The target is a TRAM domain-containing protein from a Bacteroidales bacterium, possibly just one domain of it, and the binder is an antibody Fv. Every structure and outcome here comes from prediction, not measurement, so real binding may differ.

Target sequence: MLTGLSHKKHEEFLLLNKDTVAGVLFEKTRSEGMITGYTGNYIRVEYPWNSALAGTIKKVRLKDLSGENRMSIDIID

Starting design: VH: EVQLVESGGGLVKPGGSLRLSCAASGFNFSAYTLSWVRQTPEKRLEWVATIFRRIGSAYFPDSVQGRFTISRDNAKNSLYLQMNSLRAEDTAVYYCARLERFGHDLIIKSWGQGTTVTVSS VL: DIVMTQTPLSLSVTPGQPASISCKSSQSFVDDDDNADLNWYLQKPGQSPQLLIYLAANRASGVPDRFSGSGSGTDFTLKISRVEAEDVGVYYCLQYEFPPPTFGGGTKVEIK

A model of the two together, with the target as the first chain:
Amino acid sequence: MLTGLSHKKHEEFLLLNKDTVAGVLFEKTRSEGMITGYTGNYIRVEYPWNSALAGTIKKVRLKDLSGENRMSIDIID
Amino acid sequence: EVQLVESGGGLVKPGGSLRLSCAASGFNFSAYTLSWVRQTPEKRLEWVATIFRRIGSAYFPDSVQGRFTISRDNAKNSLYLQMNSLRAEDTAVYYCARLERFGHDLIIKSWGQGTTVTVSS
Amino acid sequence: DIVMTQTPLSLSVTPGQPASISCKSSQSFVDDDDNADLNWYLQKPGQSPQLLIYLAANRASGVPDRFSGSGSGTDFTLKISRVEAEDVGVYYCLQYEFPPPTFGGGTKVEIK
């Protein structure tokens, strides 16, 4: 079905970035116990809340789909 | 009614392992972030670990990092704590905790009754 | 890990008198007064801890207005304007500004 295919293509794009390193700008937004941010190529990421991250740029490794068009990350710097 | 029932505690020698379980009922288990918190015999409280709905585990203190693993099974409404390389300082009552979903992230809304772990020679 | 230091370790209070509990952080919080990621819990004898105050100053649902919280930076305070018999137990602060969340050592409140 068209909706399912479109969602699958978006997930495929996100997964192409698995295990890559990127800079993430973290937002001041807290959502469901998590902080969110964006990579330079507009991948939305999420990470456990830490107020020291808000408004900063960190080097991260992109991991897996976490759902809702987001990826989980490890912070490497 | 929200219920969190811990089990799997007991007496274990230093260096040993235990797996704690928390059976949950009365709420939509998969929609919540869950944690383990422990209380030592001296009545100190320590955060042990958190498992998020979407992004896995976090918030291990240095005292347990690398030795404890948190996991969940949403089909069984169960939370687990795998404890390896146990030490005397791990002796505590271990509580399962359900966190608040909205606004105020690490607010514990519901606690279980606890299961006792004793690490002694 | 952030250390939260509570003082005093215990209080013995005449019913109806005020009580004040301090919680000091080993690192300064970055949030302002009204949004510090600091909670207060009360553990009554034989019970699990229950939330009293969240975000440093907000009373949880059902908590009497004799409880109030304040503070910023490194210094946080819980005040009880008139201590009652049901307020007996151990009070804990919890910070979640910086991972991992850490509790203060507790303050035991008794009635004399």

Residues are numbered sequentially along each chain, and binder residues are marked VH or VL. The site spans several target strands and the loops around them. At the start, VH CDR-H2 lies against the target's Met34 and Pro48, with two arginines reaching its Glu32, Glu46 and Glu68. Aspartates from CDR-H3 and CDR-L1 pair with target Arg30, while CDR-L3 meets target Asn50, Ser51 and Ala52.

What happens with alanine in place of VL Phe98?

Result: The modelled interface deteriorates sharply. The phenyl ring rests against target Ala52, and with only a methyl group there, the candidate has no reliably predicted binding position. In this setting, the ring may help steady CDR-L3. The starting design remains the running best.

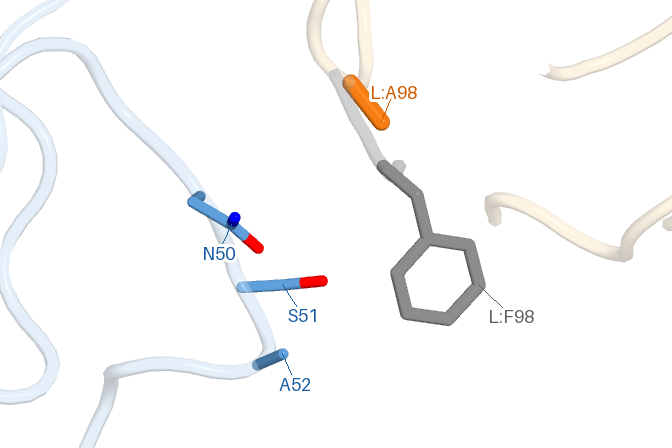
Alanine in place of VL Phe98 near target Asn50, Ser51 and Ala52, with the old side chain gray, the new one orange and target residues blue. Only one of the repeated predictions is pictured each time, with dashes for its possible hydrogen bonds; only those that persist from model to model count as bonds in the text.

What about glycine in place of VH Ile55, arginine in place of VH Ala58, phenylalanine in place of VH Tyr59 and proline in place of VL Asp37?

Result: The modelled interface deteriorates greatly, and docking becomes uncertain. All three original VH residues touch target Pro48, with VH Ile55 also covering target Met34, Glu46, Tyr47 and Ser72. Glycine strips away that nonpolar cover, and proline cannot reproduce the salt bridge from VL Asp37 to target Arg30. Either loss could matter, and none of the replacements is kept.

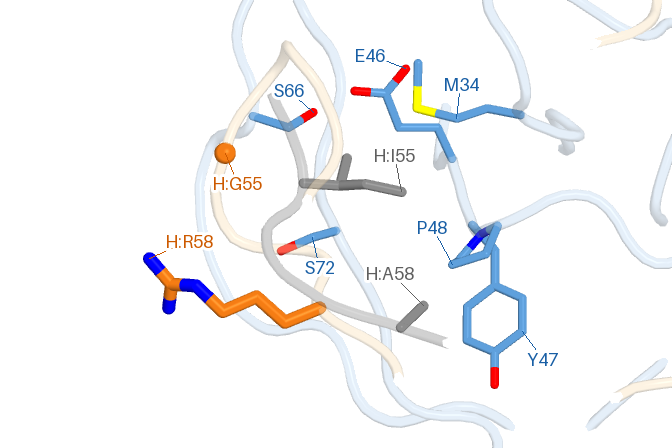
Glycine in place of VH Ile55 and arginine in place of VH Ala58, overlaid on the earlier pose near target Met34, Glu46 and Pro48.

How does the design fare with serine in place of VH His104, glutamine in place of VL Glu97 and leucine in place of VL Pro99?

Result: The modelled interface improves, making this the running best. Where the histidine had no lasting contact, VH Ser104 touches target Arg30 and forms backbone hydrogen bonds with target Glu32 and Gly33. VL Gln97 preserves the bonds to target Ser51. VL Leu99 reaches beyond target Asn50 to Tyr47 and Pro48, a surface suited to its nonpolar side chain, although VH Ile55 loses touch with those two. VH Arg101 and Leu106 also gain contacts. No single replacement can be credited.

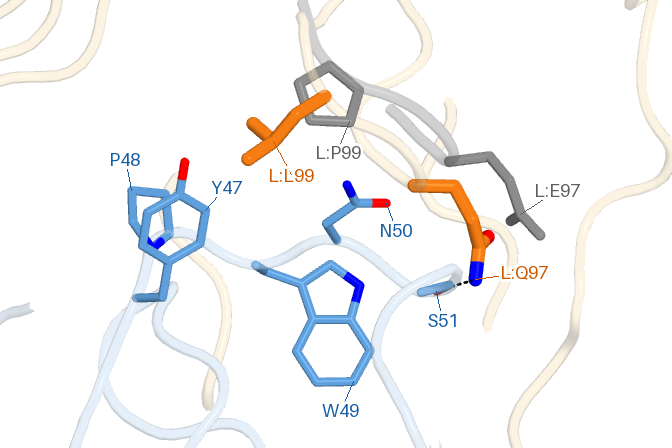
Glutamine in place of VL Glu97 and leucine in place of VL Pro99, beside target Tyr47 through Ser51.

What comes of tyrosine in place of VH Phe52?

Result: This candidate improves the modelled interface and becomes the running best. Both rings lie against target Met34 and Pro48. The added hydroxyl might suit a partly exposed position, but the unchanged contacts do not explain the gain.

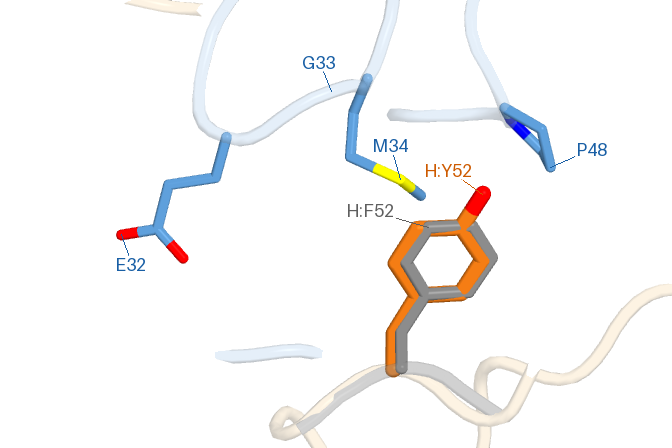
Tyrosine in place of VH Phe52, near target Met34 and Pro48.

What follows from tyrosine in place of VH Arg54, lysine in place of VH Ser57 and proline in place of VH Asp105?

Result: A large deterioration leaves the modelled interface ill defined, and the running best stands. VH Arg54 forms salt bridges with target Glu32, Glu46 and Glu68, and VH Asp105 forms one with target Arg30. Neutralizing both plausibly removes two electrostatic anchors. VH Ser57 only grazes the target, so lysine's part is unclear.

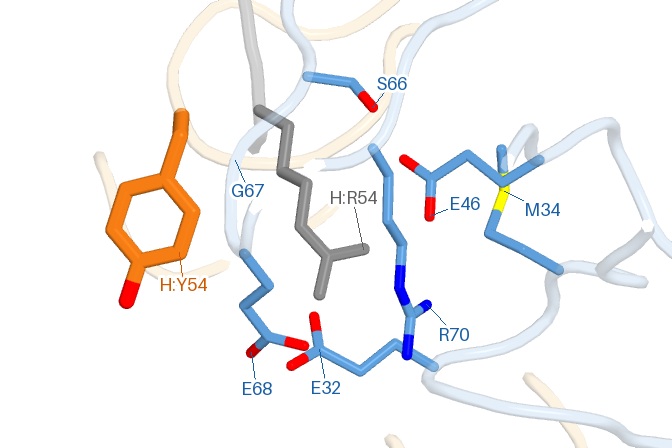
Tyrosine in place of VH Arg54, overlaid on the earlier pose near target Glu32, Glu46 and Glu68.

What is the effect of asparagine in place of VH Tyr52, arginine in place of VH Ser104, methionine in place of VH Leu106 and methionine in place of VL Phe98?

Result: The modelled interface deteriorates severely, with no dependable arrangement of the partners. The original residues touch target Met34 and Pro48 from CDR-H2, Arg30, Glu32 and Gly33 from CDR-H3, and Ser51 and Ala52 from CDR-L3. Asparagine offers little nonpolar surface, and the new arginine may be repelled by target Arg30, but the causes cannot be separated. The candidate is dropped.

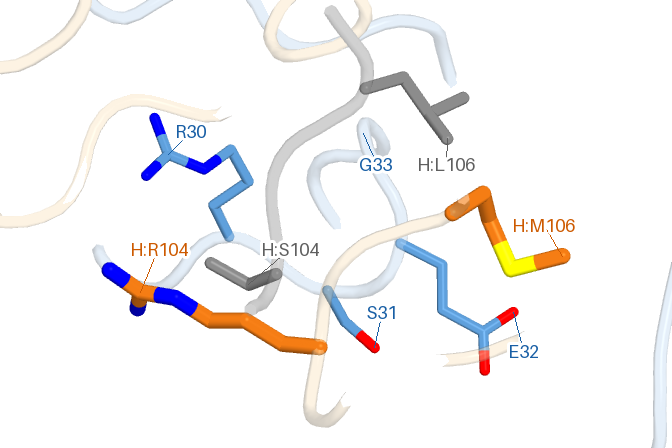
Arginine in place of VH Ser104 and methionine in place of VH Leu106, near target Arg30, Glu32 and Gly33.

How does valine in place of VL Ala56 turn out?

Result: The modelled interface is essentially unchanged. Neither side chain at this CDR-L2 position makes sustained contact with the target, which probably explains the indifference. Alanine stays.

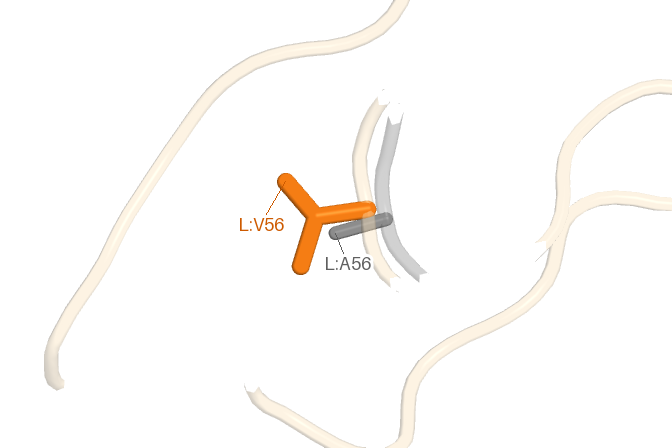
Valine in place of VL Ala56, with no target residue near enough to draw.

What happens with tryptophan in place of VL Gln97?

Result: Here the modelled interface deteriorates sharply, and no trustworthy complex emerges. The glutamine sits against target Ser51 while its backbone hydrogen-bonds to target Trp49 and Ser51. A bulky indole may prevent the close approach those bonds need. Glutamine is retained.

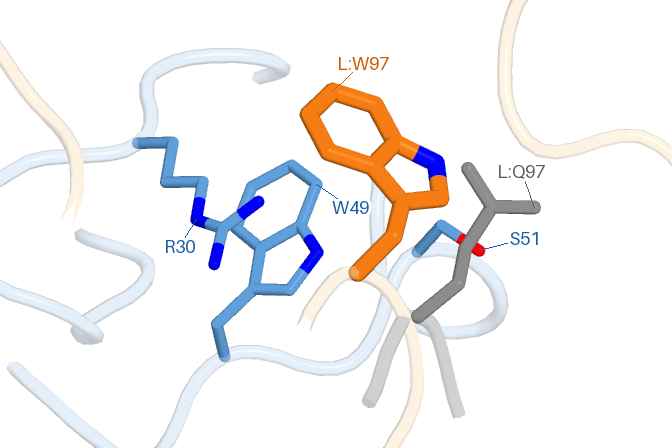
Tryptophan in place of VL Gln97, near target Arg30, Trp49 and Ser51.

What about glutamate in place of VH Tyr52, threonine in place of VH Leu106 and leucine in place of VL Tyr96?

Result: The modelled interface deteriorates greatly, leaving the binder's position unresolved. Glutamate brings a charge to the nonpolar target Met34 and Pro48, near the already acidic Glu46, which is a plausible liability. Threonine shortens a side chain lying on target Glu32 and Gly33, while VL Tyr96 only brushes target Arg30 and Trp49. Nothing carries forward.

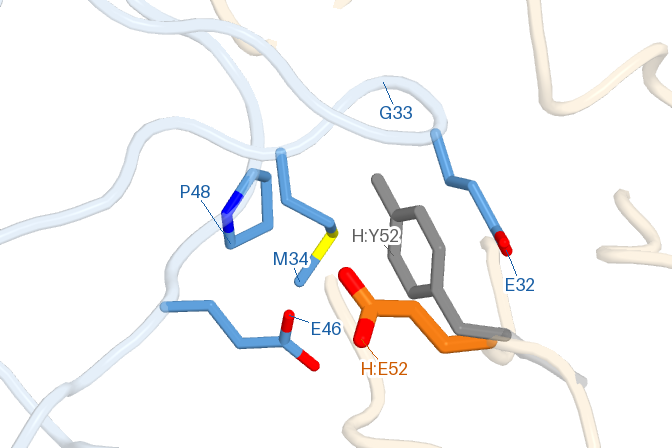
Glutamate in place of VH Tyr52, overlaid on the earlier pose near target Met34, Glu46 and Pro48.

What comes of threonine in place of VH Tyr52, threonine in place of VH Ser104, histidine in place of VL Gln97 and alanine in place of VL Phe98?

Result: The modelled interface improves, and all four enter the running best. The binder settles into a shifted position. VH Thr52 still touches target Met34 and Pro48, so a ring is not essential there. VH Thr104 keeps the backbone bond to target Gly33 but loses the contacts with Arg30 and Glu32. VL His97, more compact than tryptophan, holds target Trp49 and Ser51 with additional hydrogen bonding to Ser51.

Elsewhere, VH Arg53 takes over the salt bridge to target Glu46 from VH Arg54, despite nearing the like-charged target Arg70, and VH Ile55 meets target Asp64. VL Ala98 hardly reaches the target. It was damaging alone in the starting design, so its tolerance here apparently depends on the other changes made since.

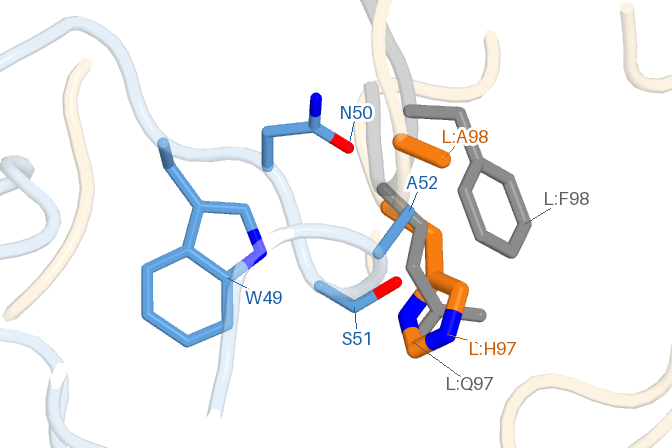
Histidine in place of VL Gln97 and alanine in place of VL Phe98, beside target Trp49 through Ala52.

What follows from tyrosine in place of VH Gly56, isoleucine in place of VH Tyr59, threonine in place of VL Asp32 and methionine in place of VL Tyr96?

Result: The modelled interface deteriorates so much that docking is unreliable, and the running best holds. VH Gly56 hydrogen-bonds through its backbone to target Lys63, where a large side chain may not fit. Isoleucine removes the ring lying against target Tyr47. The two VL positions have little or no direct contact.

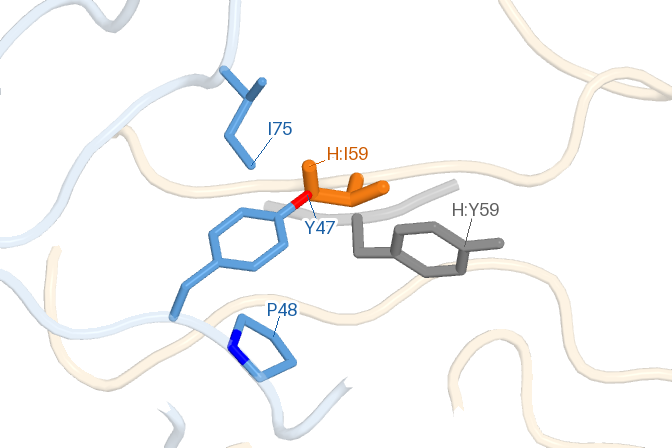
Isoleucine in place of VH Tyr59, overlaid on the earlier pose near target Tyr47, Pro48 and Ile75.

How does the design fare with aspartate in place of VH Thr52, threonine in place of VH Asp105, leucine in place of VL Asp32 and glutamate in place of VL Asp37?

Result: This set severely deteriorates the modelled interface, yielding no convincing complex, and is discarded. An acid again faces target Met34 and Pro48. Of the aspartates pairing with target Arg30, VH Asp105 loses its charge and VL Asp37 is lengthened. Any of these could contribute, whereas VL Asp32 has no steady contact to lose.

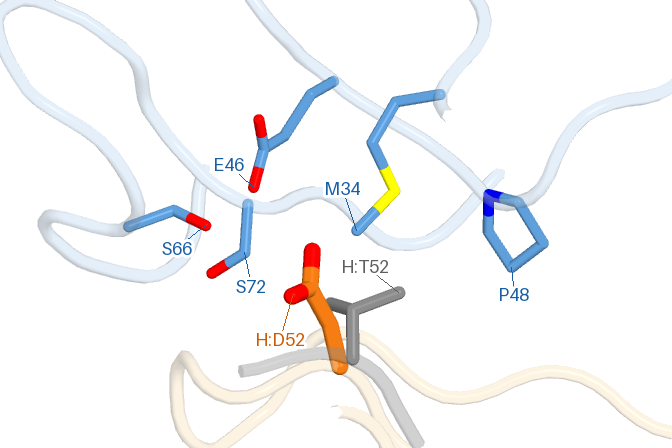
Aspartate in place of VH Thr52, overlaid on the earlier pose near target Met34, Glu46 and Pro48.

What is the effect of valine in place of VH Thr52, tyrosine in place of VH Arg53 and methionine in place of VL Leu99?

Result: The modelled interface deteriorates sharply, with no clear placement on the target. Valine resembles threonine in shape, and methionine remains nonpolar where leucine covers target Tyr47, Pro48 and Asn50. Losing the salt bridges from VH Arg53 to target Glu32 and Glu46 is the likeliest cause, though it is not tested alone. The running best is unchanged.

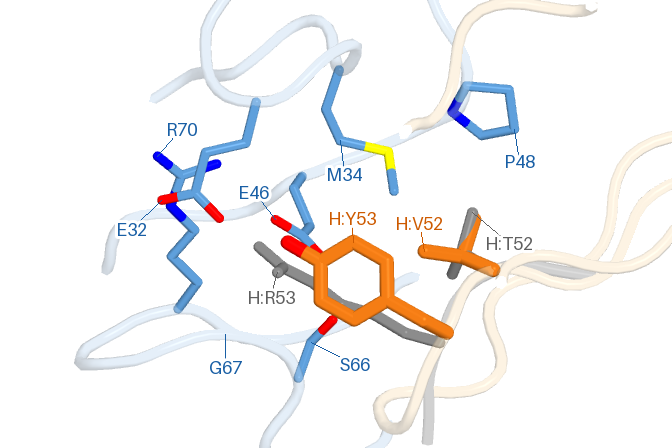
Tyrosine in place of VH Arg53 and valine in place of VH Thr52, overlaid on the earlier pose near target Glu32, Met34 and Glu46.

What happens with glutamine in place of VH Ser57, tryptophan in place of VH Tyr59 and isoleucine in place of VL Asp37?

Result: There is a large deterioration in the modelled interface, and the binding position becomes doubtful. VH Ser57 now hydrogen-bonds to the backbone of target Glu46 and Ile73, and both it and VH Tyr59 touch target Tyr47. Larger side chains may crowd this spot, while isoleucine forfeits a salt bridge to target Arg30. None is adopted.

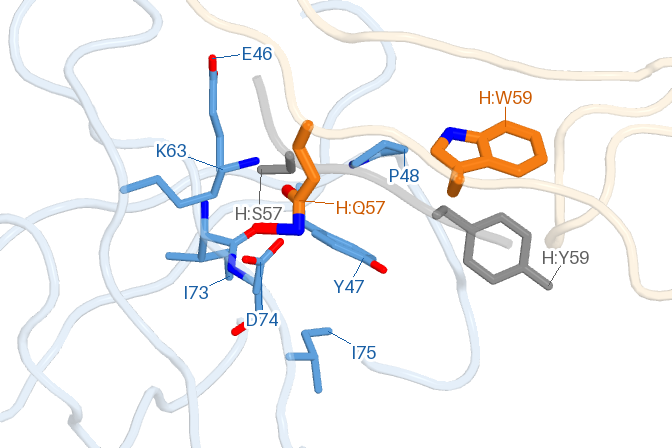
Glutamine in place of VH Ser57 and tryptophan in place of VH Tyr59, near target Glu46, Tyr47 and Ile73.

What about tyrosine in place of VH Arg54, histidine in place of VH Thr104 and tyrosine in place of VL Leu99?

Result: The modelled interface deteriorates greatly, and the binder shifts. VH Tyr54 loses the arginine's hold on target Ser66, and the backbone bond at VH position 104 moves from target Gly33 to Glu32. VL Tyr99 keeps target Pro48 and gains a backbone bond to Trp49, but gives up Tyr47 and Asn50. VH Thr52 leaves target Met34 and Pro48, and VH Arg53 leaves target Glu46. New contacts from VH Tyr59 and Leu106 evidently do not compensate, so the running best stays.

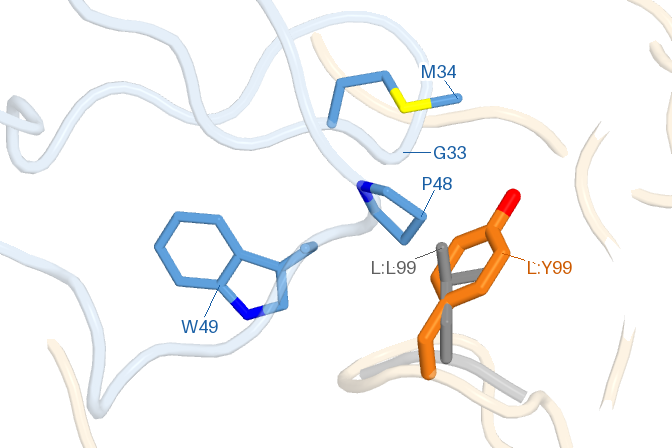
Tyrosine in place of VL Leu99, with the old binder overlaid on the new pose near target Pro48 and Trp49.

What comes of threonine in place of VH Leu106, glutamate in place of VL Asp33 and arginine in place of VL Tyr96?

Result: The modelled interface deteriorates, and the candidate is set aside. The shorter VH Thr106 still touches target Gly33 but no longer reaches Met34. VL Glu33 keeps its charge yet loses the salt bridge to target Arg30, suggesting that geometry matters too. VL Arg96, like the tyrosine, only skims target Arg30 and Trp49.

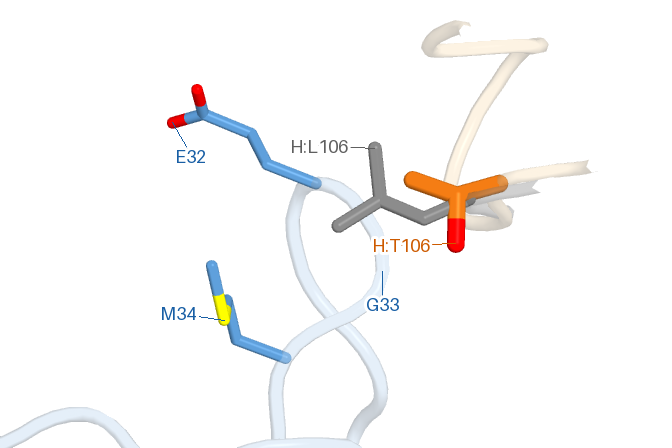
Threonine in place of VH Leu106, near target Glu32, Gly33 and Met34.

The best design overall carries VH Thr52 and Thr104 with VL His97, Ala98 and Leu99. Its modelled interface is confidently predicted and greatly improved over the start.

Final design: VH: EVQLVESGGGLVKPGGSLRLSCAASGFNFSAYTLSWVRQTPEKRLEWVATITRRIGSAYFPDSVQGRFTISRDNAKNSLYLQMNSLRAEDTAVYYCARLERFGTDLIIKSWGQGTTVTVSS VL: DIVMTQTPLSLSVTPGQPASISCKSSQSFVDDDDNADLNWYLQKPGQSPQLLIYLAANRASGVPDRFSGSGSGTDFTLKISRVEAEDVGVYYCLQYHALPPTFGGGTKVEIK

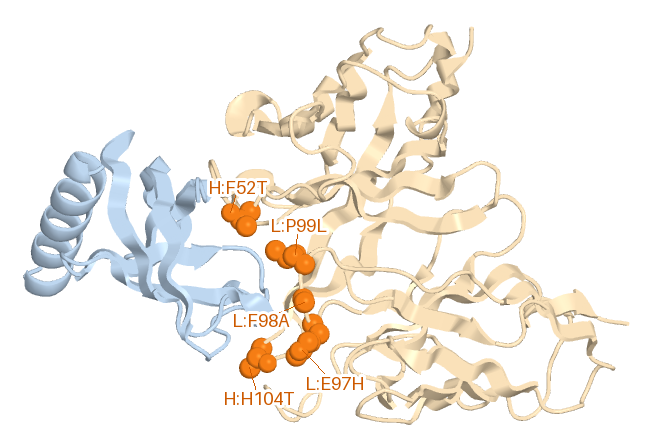
The final complex, with the target pale blue, the binder pale orange and side chains that differ from the start as orange spheres.

The predictions favor complementary charges at two places: aspartates at VH 105, VL 33 and VL 37 around target Arg30, and VH Arg53 against target Glu32 and Glu46. The nonpolar surface of target Met34, Tyr47 and Pro48 is best covered by uncharged side chains, namely VH Thr52, Tyr59 and Leu106 and VL Leu99. Close hydrogen bonding appears to suit small residues at VH 56, 57 and 104, and histidine or glutamine at VL 97 beside target Trp49 and Ser51. VH Arg54 adds a bond to the backbone of target Ser66.

The predictions argue against acids at VH 52, tryptophan at VL 97, added bulk at VH 56 and 57, and removing the charges that form these salt bridges. Most of these preferences are inferred from grouped replacements, and VL Ala98 shows that the same replacement can fare differently as its surroundings change.